Mutations in a nanobody directed at a DUF4830 domain-containing protein

A phenylalanine sits on a β-strand at the site considered here, its aromatic ring flanked in sequence by a glutamate on one side and a lysine-bearing loop on the other. The target is a DUF4830 domain-containing protein from Bacillales, possibly a single domain of it, and the binder is a 119-residue nanobody. All structures and effects on binding are computed, and none has been measured.

Target sequence: MRSKGIYFISLILLLVACSAQENEQHNKYLSEYGWHAKKLLAKETFVLKMPEELLVNYEANALFFFREYEGEEVTQFLYLLKERDTERERLKAVIYECNGEIIGGHGILPNWIPGIFRLEDKERLQEDKKI

Starting nanobody: QVQLVESGGGLVQAGGSLRLSCGASGTISSTWLVGWYRQASGKQRELVASILGLVLRAYADSVKGRFTISRDNAKNTVYLQMNSLKPEDTAVYYCKAYRATKGGTYDYWGQGTQVTVSS

Structure prediction before any mutation:
């Protein structure tokens, strides 16, 4: 019981440490574009392999890095941001990783469909009065 | 084996809304890529919207701002919310589920559901 309890506590500490490192890396990445994460909402891992027509569709929505990582396992991290739109709803951001390294990301505007934006576009969004 | 069944189509006035559902007989987890396609009479099938993972959504330019794709993993269902419908949205709508693994790729089509938008 105590040895299993100690092992369980040690495993939890390792998982918390990994999560803290991911948060710190992601916060740094987002902050380079002027964004600040508030909370990780979800994460999902999948094999990035898709028909050409769908790949072209994602590229038309400014997600160009997918071709480079075809066939790889990619992890998608969804964040709630501290920043809000003009209606005071918080924005979201998505970070993509492959083999523990950030390979790209984008933002999400809550009141637009699809609302996908490039992380480097903060000033343009402000000028367009979307945030 | 996965079978997909679309529902929610019908006749609607321009400016109206419909929600299409794509239900699956097997699990279509968030790791599946799901797309909605449409085919108007005499035209080629075109991609309308897609969702991969939790939130990676993309849309054809003709439907941006009006259509929303979403996923409910608990119900094993993908939705297409269609707002501000126009007569040019009239088509048979199909869902397609696609999964890639290291061992291979799989795709499945639904039978389609008719959407008719009257002027």

Numbering runs sequentially along each chain and follows no antibody scheme. Every mutation is in the binder and is made on the best design so far.

1. Carrying L33N, the modelled complex appears more stable than the starting one, and the mutation is kept. In CDR1, Leu33 lies against the target's Met50, Leu54 and Tyr58, whereas asparagine meets only Pro51. The binder's Leu56 now reaches target Met50, and its Lys102 forms a salt bridge with target Glu72, so the benefit may be indirect.

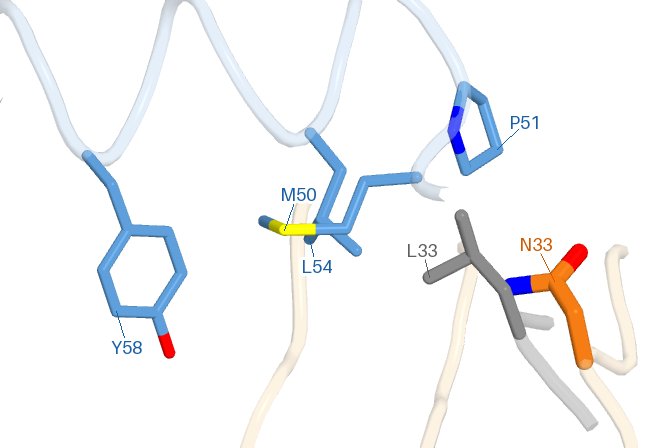
L33N near target Met50, Pro51, Leu54 and Tyr58, with the old side chain gray, the new one orange and target residues blue. In every panel, a dashed line is a polar contact in that particular model; the discussion ignores those that don't recur across predictions.

2. Of the best design so far and the L52I/Y59F variant, the former is the better predicted binder. In CDR2, Ile52 keeps the contact with target Phe46 and adds Met50 and Leu54, while Phe59 rests against target Ile113. However, the binder's Thr31 and Asn33 lose their packing, which may outweigh these gains.

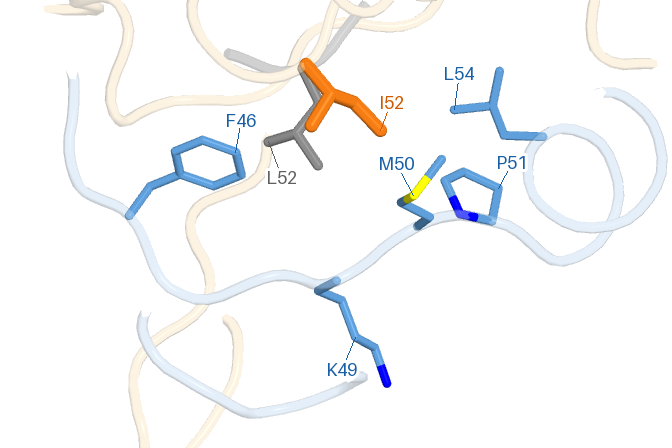
L52I near target Phe46, Met50 and Leu54.

3. S50E/L54I/L56V in CDR2 is predicted to strongly disfavor binding and is dropped. The variant cannot be placed reliably on the target. Beforehand, the binder's Leu54 lies along target Ala42 to Glu44, and its Leu56 sits among target Met50, Tyr58 and Phe66. β-Branched replacements may fit these surfaces poorly, although the new charge at position 50 could also be responsible.

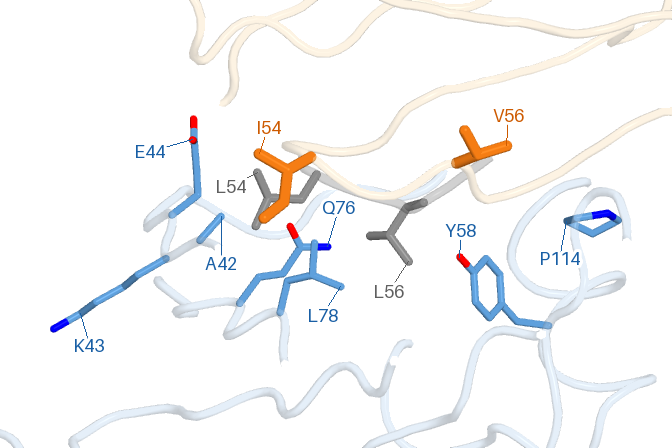
L54I and L56V near target Ala42, Lys43, Glu44, Tyr58 and Gln76.

4. If S29N/N33L is introduced, binding is predicted to be impaired, so the pair is set aside. Binder position 29 makes no lasting contact as either residue, and position 33 touches target Pro51 either way. The binder's Ser30 and Tyr98 lose hydrogen bonds to target Glu44 and the Lys49 backbone, respectively, which may account for the decline.

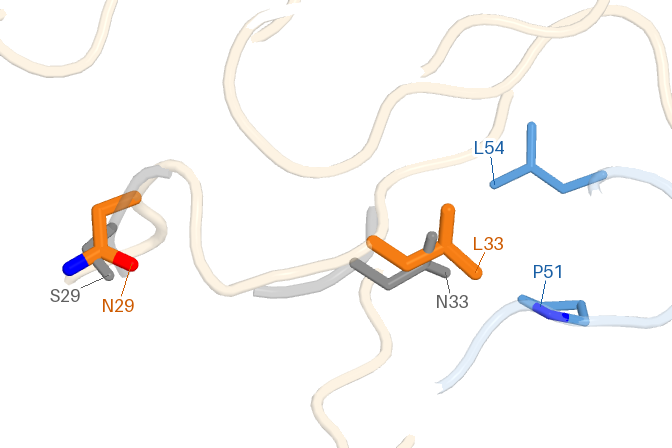
N33L and S29N, with target Pro51 and Leu54.

5. With V55T/A58G, the nanobody is expected to bind more tightly, and both CDR2 mutations are carried forward. Thr55 preserves valine's contacts with target Leu78, Val94 and Ile108 and adds a hydrogen bond to Gln76, as suits a similarly shaped side chain bearing a hydroxyl. Gly58 largely gives up alanine's contact with helix residues Leu54 and Asn57 of the target. The individual contributions are unresolved.

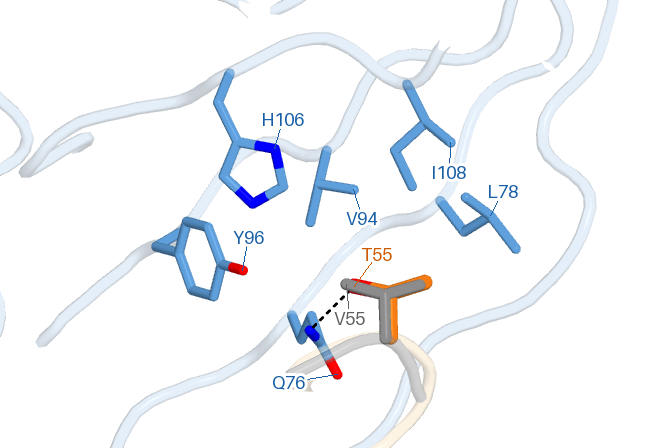
V55T near target Gln76, Leu78, Val94 and Ile108.

6. T31R/N33L/Y98E is predicted to enhance affinity and becomes the best design so far. Thr31 touches only target Phe46, whereas the longer Arg31 also forms a salt bridge with Glu44 and a hydrogen bond to the Thr45 backbone. Leu33 still meets target Pro51. In CDR3, Glu98 gives up tyrosine's hydrogen bond and only grazes target Lys49. The arginine is a plausible source of the gain, but it is not tested alone.

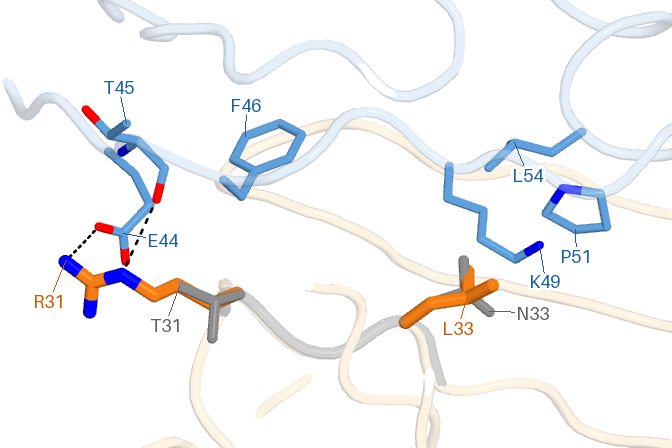
T31R and N33L near target Glu44, Thr45, Phe46 and Pro51.

7. Carrying R31Q, the modelled complex appears about as stable as the best design so far, and Arg31 stays. Glutamine loses the salt bridge but still lies against target Glu44 and Phe46 and bonds to the Thr45 backbone. Reach and hydrogen bonding therefore seem to matter more here than charge.

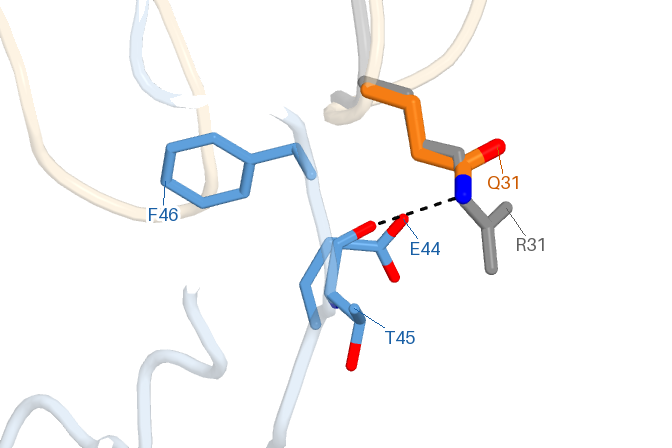
R31Q near target Glu44, Thr45 and Phe46.

8. Between the best design so far and L52I/G103Y/T105S, the prediction favors the variant, which is adopted. Ile52 contacts target Phe46 as leucine does, and neither Tyr103 nor Ser105 in CDR3 engages the target consistently. Elsewhere, the binder's Glu98 gains a salt bridge with target Lys49, its Leu33 reaches the same lysine, and its Leu56 meets target Tyr96. These indirect changes may explain the gain, since L52I also appears in the less favorable design 2.

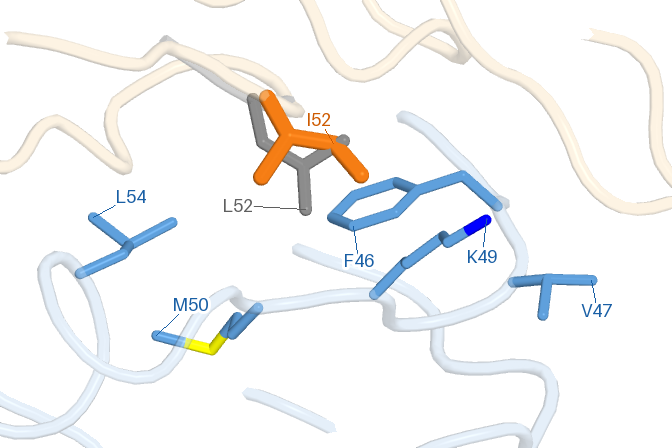
L52I near target Phe46, Val47, Lys49 and Met50.

9. Y59E in CDR2 is predicted to strongly disfavor binding and is not kept. No dependable arrangement of the complex emerges. Tyr59 bonds to target Asn57 through its backbone, which glutamate could also do, so the contacts do not explain the result. The tyrosine side chain may have a supporting role.

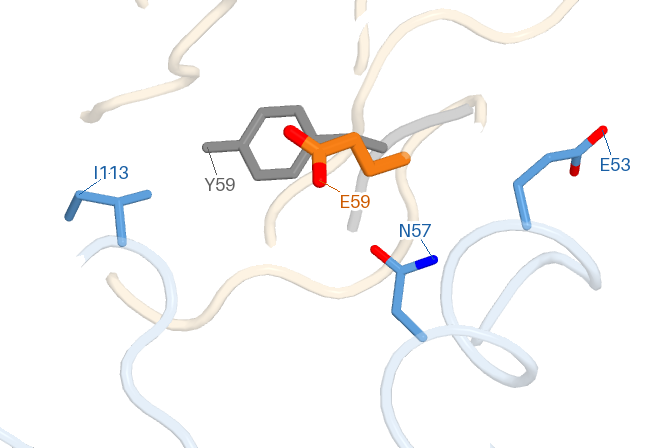
Y59E near target Glu53, Asn57 and Ile113, with the variant laid onto the earlier design's pose.

10. If L33W/L54Y/R57Y is introduced, the predicted result is a large impairment, and the variant is discarded. Trp33 keeps target Pro51 but loses Lys49. Tyr54 retains its backbone bond to target Gln76 but no longer packs against that residue or Lys43. Tyr57 keeps its backbone bond to target Tyr58 and adds Pro114. The rings at binder positions 33 and 54 may fit less closely than the leucines.

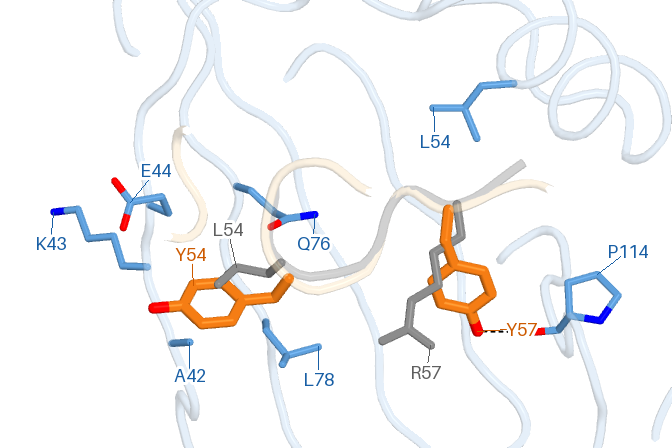
L54Y and R57Y near target Ala42, Lys43, Glu44, Gln76 and Pro114.

11. With G58W, the nanobody is expected to bind far more loosely, so Gly58 remains. Where glycine only skims the target helix, tryptophan presses against its Glu53, Leu54 and Asn57. The binder's framework Leu47 loses target Pro51 and Glu53, and its Leu33 loses Lys49, suggesting that the indole pushes neighboring residues away.

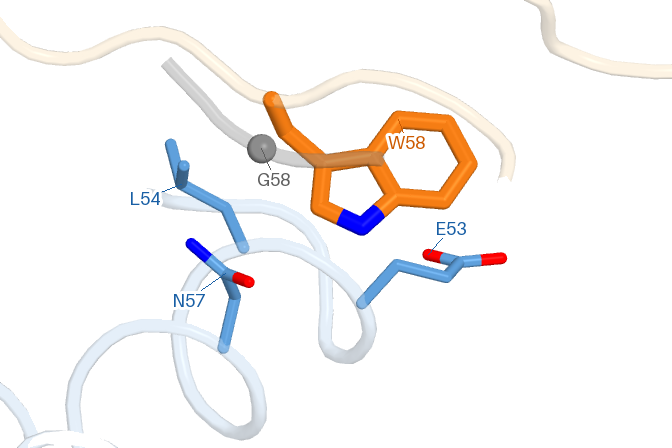
G58W near target Glu53, Leu54 and Asn57.

12. Y59I/E98R is predicted to reduce affinity sharply and is rejected. The binder's position on the target becomes uncertain. Arginine replaces the acidic partner of target Lys49 with a like charge, which could repel it. Tyr59 is also removed, and design 9 suggests that this alone can be costly.

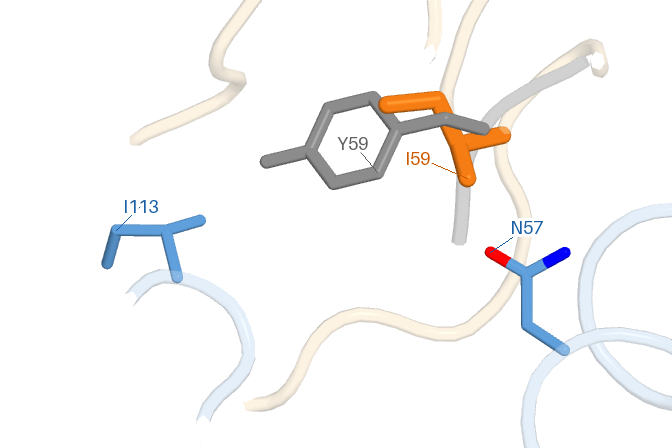
Y59I near target Asn57 and Ile113, with the variant laid onto the earlier design's pose.

13. Carrying S30R/L33E in CDR1, the modelled complex appears much less stable, and neither mutation is retained. No binding mode can be assigned with confidence. Ser30 is a compact hydrogen-bond partner for target Glu44, and Leu33 lies against target Lys49 and Pro51. Although the new charges look complementary to Glu44 and Lys49, they may not suit such close contacts.

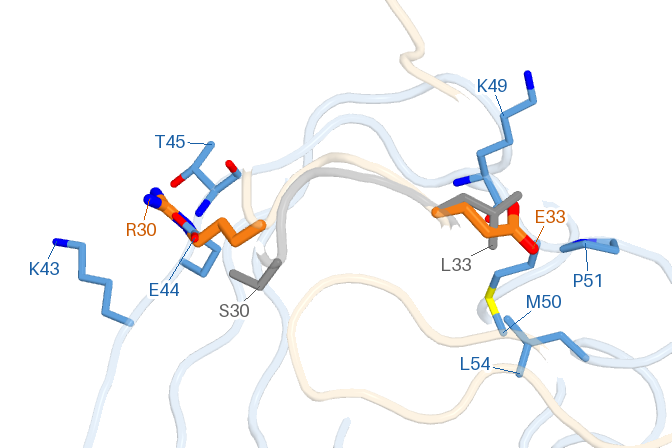
L33E and S30R near target Glu44, Lys49 and Pro51, with the variant laid onto the earlier design's pose.

14. Of the best design so far and the S50T variant, the former is predicted to bind better. Ser50 in CDR2 lightly brushes target Pro51 and Leu54. Threonine makes firmer contact with that leucine, but the binder's Leu56 loses target Met50. Even one extra methyl group seems to disturb the neighboring fit.

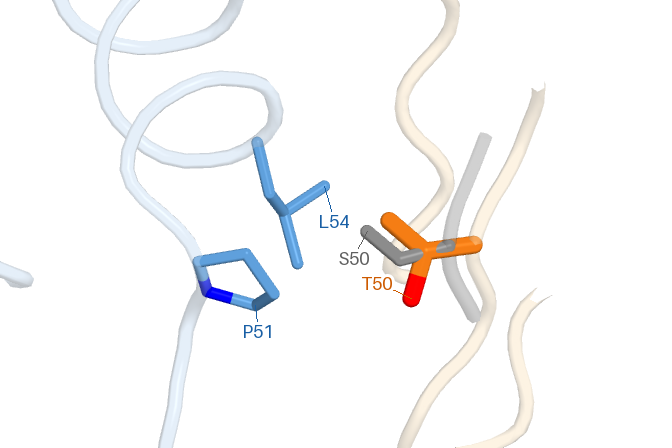
S50T near target Pro51 and Leu54.

15. S50W is predicted to strongly disfavor binding, and Ser50 stays. Tryptophan lies against target Pro51 and Leu54, yet the binder's Leu56 again loses target Met50, its Leu33 loses Lys49, and its Thr55 loses a backbone bond to target Tyr58. Together with design 14, this suggests a penalty that grows with bulk.

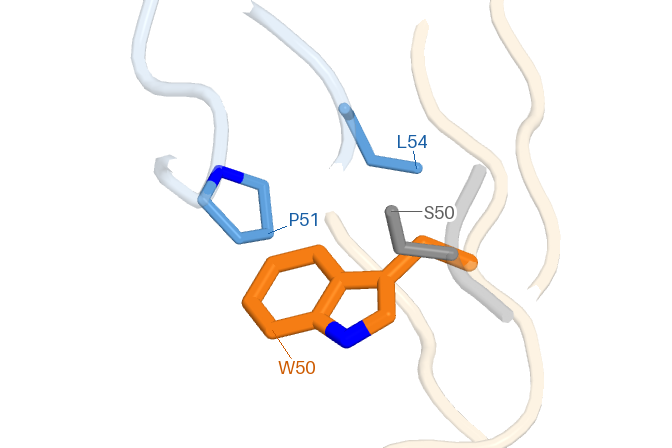
S50W near target Pro51 and Leu54.

16. If R31P/L56I/A100V is introduced, binding is predicted to be severely impaired, and the set is dropped. The complex has no well-defined geometry. Proline cannot reproduce Arg31's polar contact with target Glu44, isoleucine may not match Leu56's fit among target Phe46, Met50, Tyr58, Phe66 and Tyr96, and valine adds bulk beside target Val47. Any of these could be responsible.

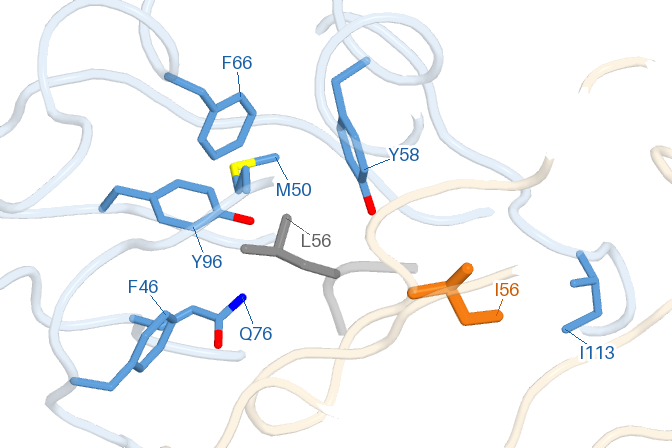
L56I near target Phe46, Met50, Tyr58, Phe66 and Tyr96, with the variant laid onto the earlier design's pose.

17. With R31L/G53Y/A100F, the nanobody is expected to bind much more loosely, and the variant is not adopted. Leu31 almost loses touch with target Glu44 and Phe46. Tyr53, replacing a CDR2 glycine, lies against target Phe46 and bonds to the Val47 and Lys49 backbone, while the binder's Ile52 loses Phe46. Phe100 meets target Lys49 in place of Val47. The new rings may displace more useful contacts than they add.

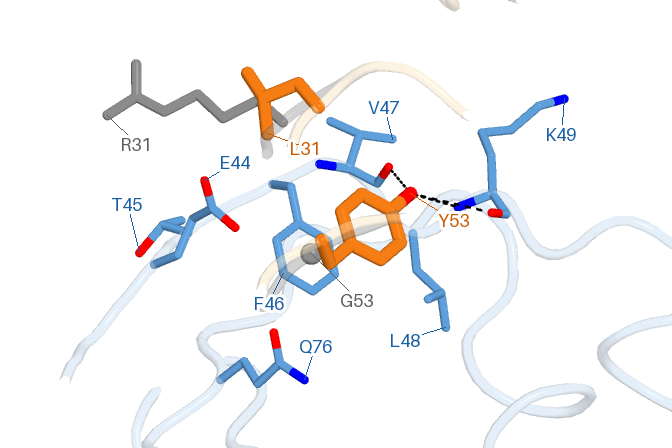
G53Y and R31L near target Glu44, Phe46, Val47 and Lys49.

The best overall is design 8, which carries T31R/L52I/V55T/A58G/Y98E/G103Y/T105S relative to the start. It is predicted to bind far better than the starting nanobody, and its interface is modelled with confidence.

Final nanobody: QVQLVESGGGLVQAGGSLRLSCGASGTISSRWLVGWYRQASGKQRELVASIIGLTLRGYADSVKGRFTISRDNAKNTVYLQMNSLKPEDTAVYYCKAERATKYGSYDYWGQGTQVTVSS

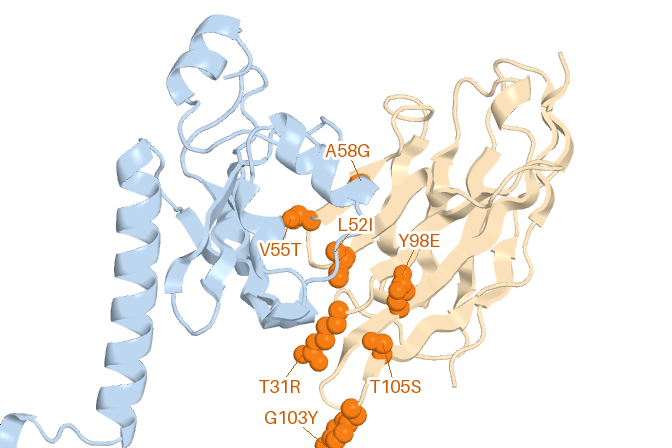
The final complex, with the target pale blue, the binder pale orange and side chains that differ from the start as orange spheres.

For this target, the predictions favor an interface centered on CDR2. Leucine at binder position 56 fills the largely aromatic patch of target Phe46, Met50, Tyr58, Phe66 and Tyr96, with an aliphatic residue at binder position 52 also against Phe46. Leucine at binder position 54 follows the target strand from Ala42 to Glu44, and threonine at 55 combines nonpolar contact with a hydrogen bond to target Gln76. Around this core, the favored binder has serine at 30 and a long polar side chain, arginine or glutamine, at 31 for target Glu44. It also has leucine or, in an earlier setting, asparagine at 33 for target Pro51, glutamate at 98 for target Lys49, and tyrosine at 59.

The predictions weigh most clearly against enlarging the binder's Ser50, placing a bulky ring at its position 58, or replacing its Tyr59 with glutamate. Mutations made only in combination also argue, less firmly, against altering the binder's Leu54 or Leu56, putting charge at 30 or 33, reversing the charge at 98, or adding bulk at 53 or 100. Throughout, extra contacts from a larger side chain are a poor guide to predicted affinity when neighboring residues lose theirs.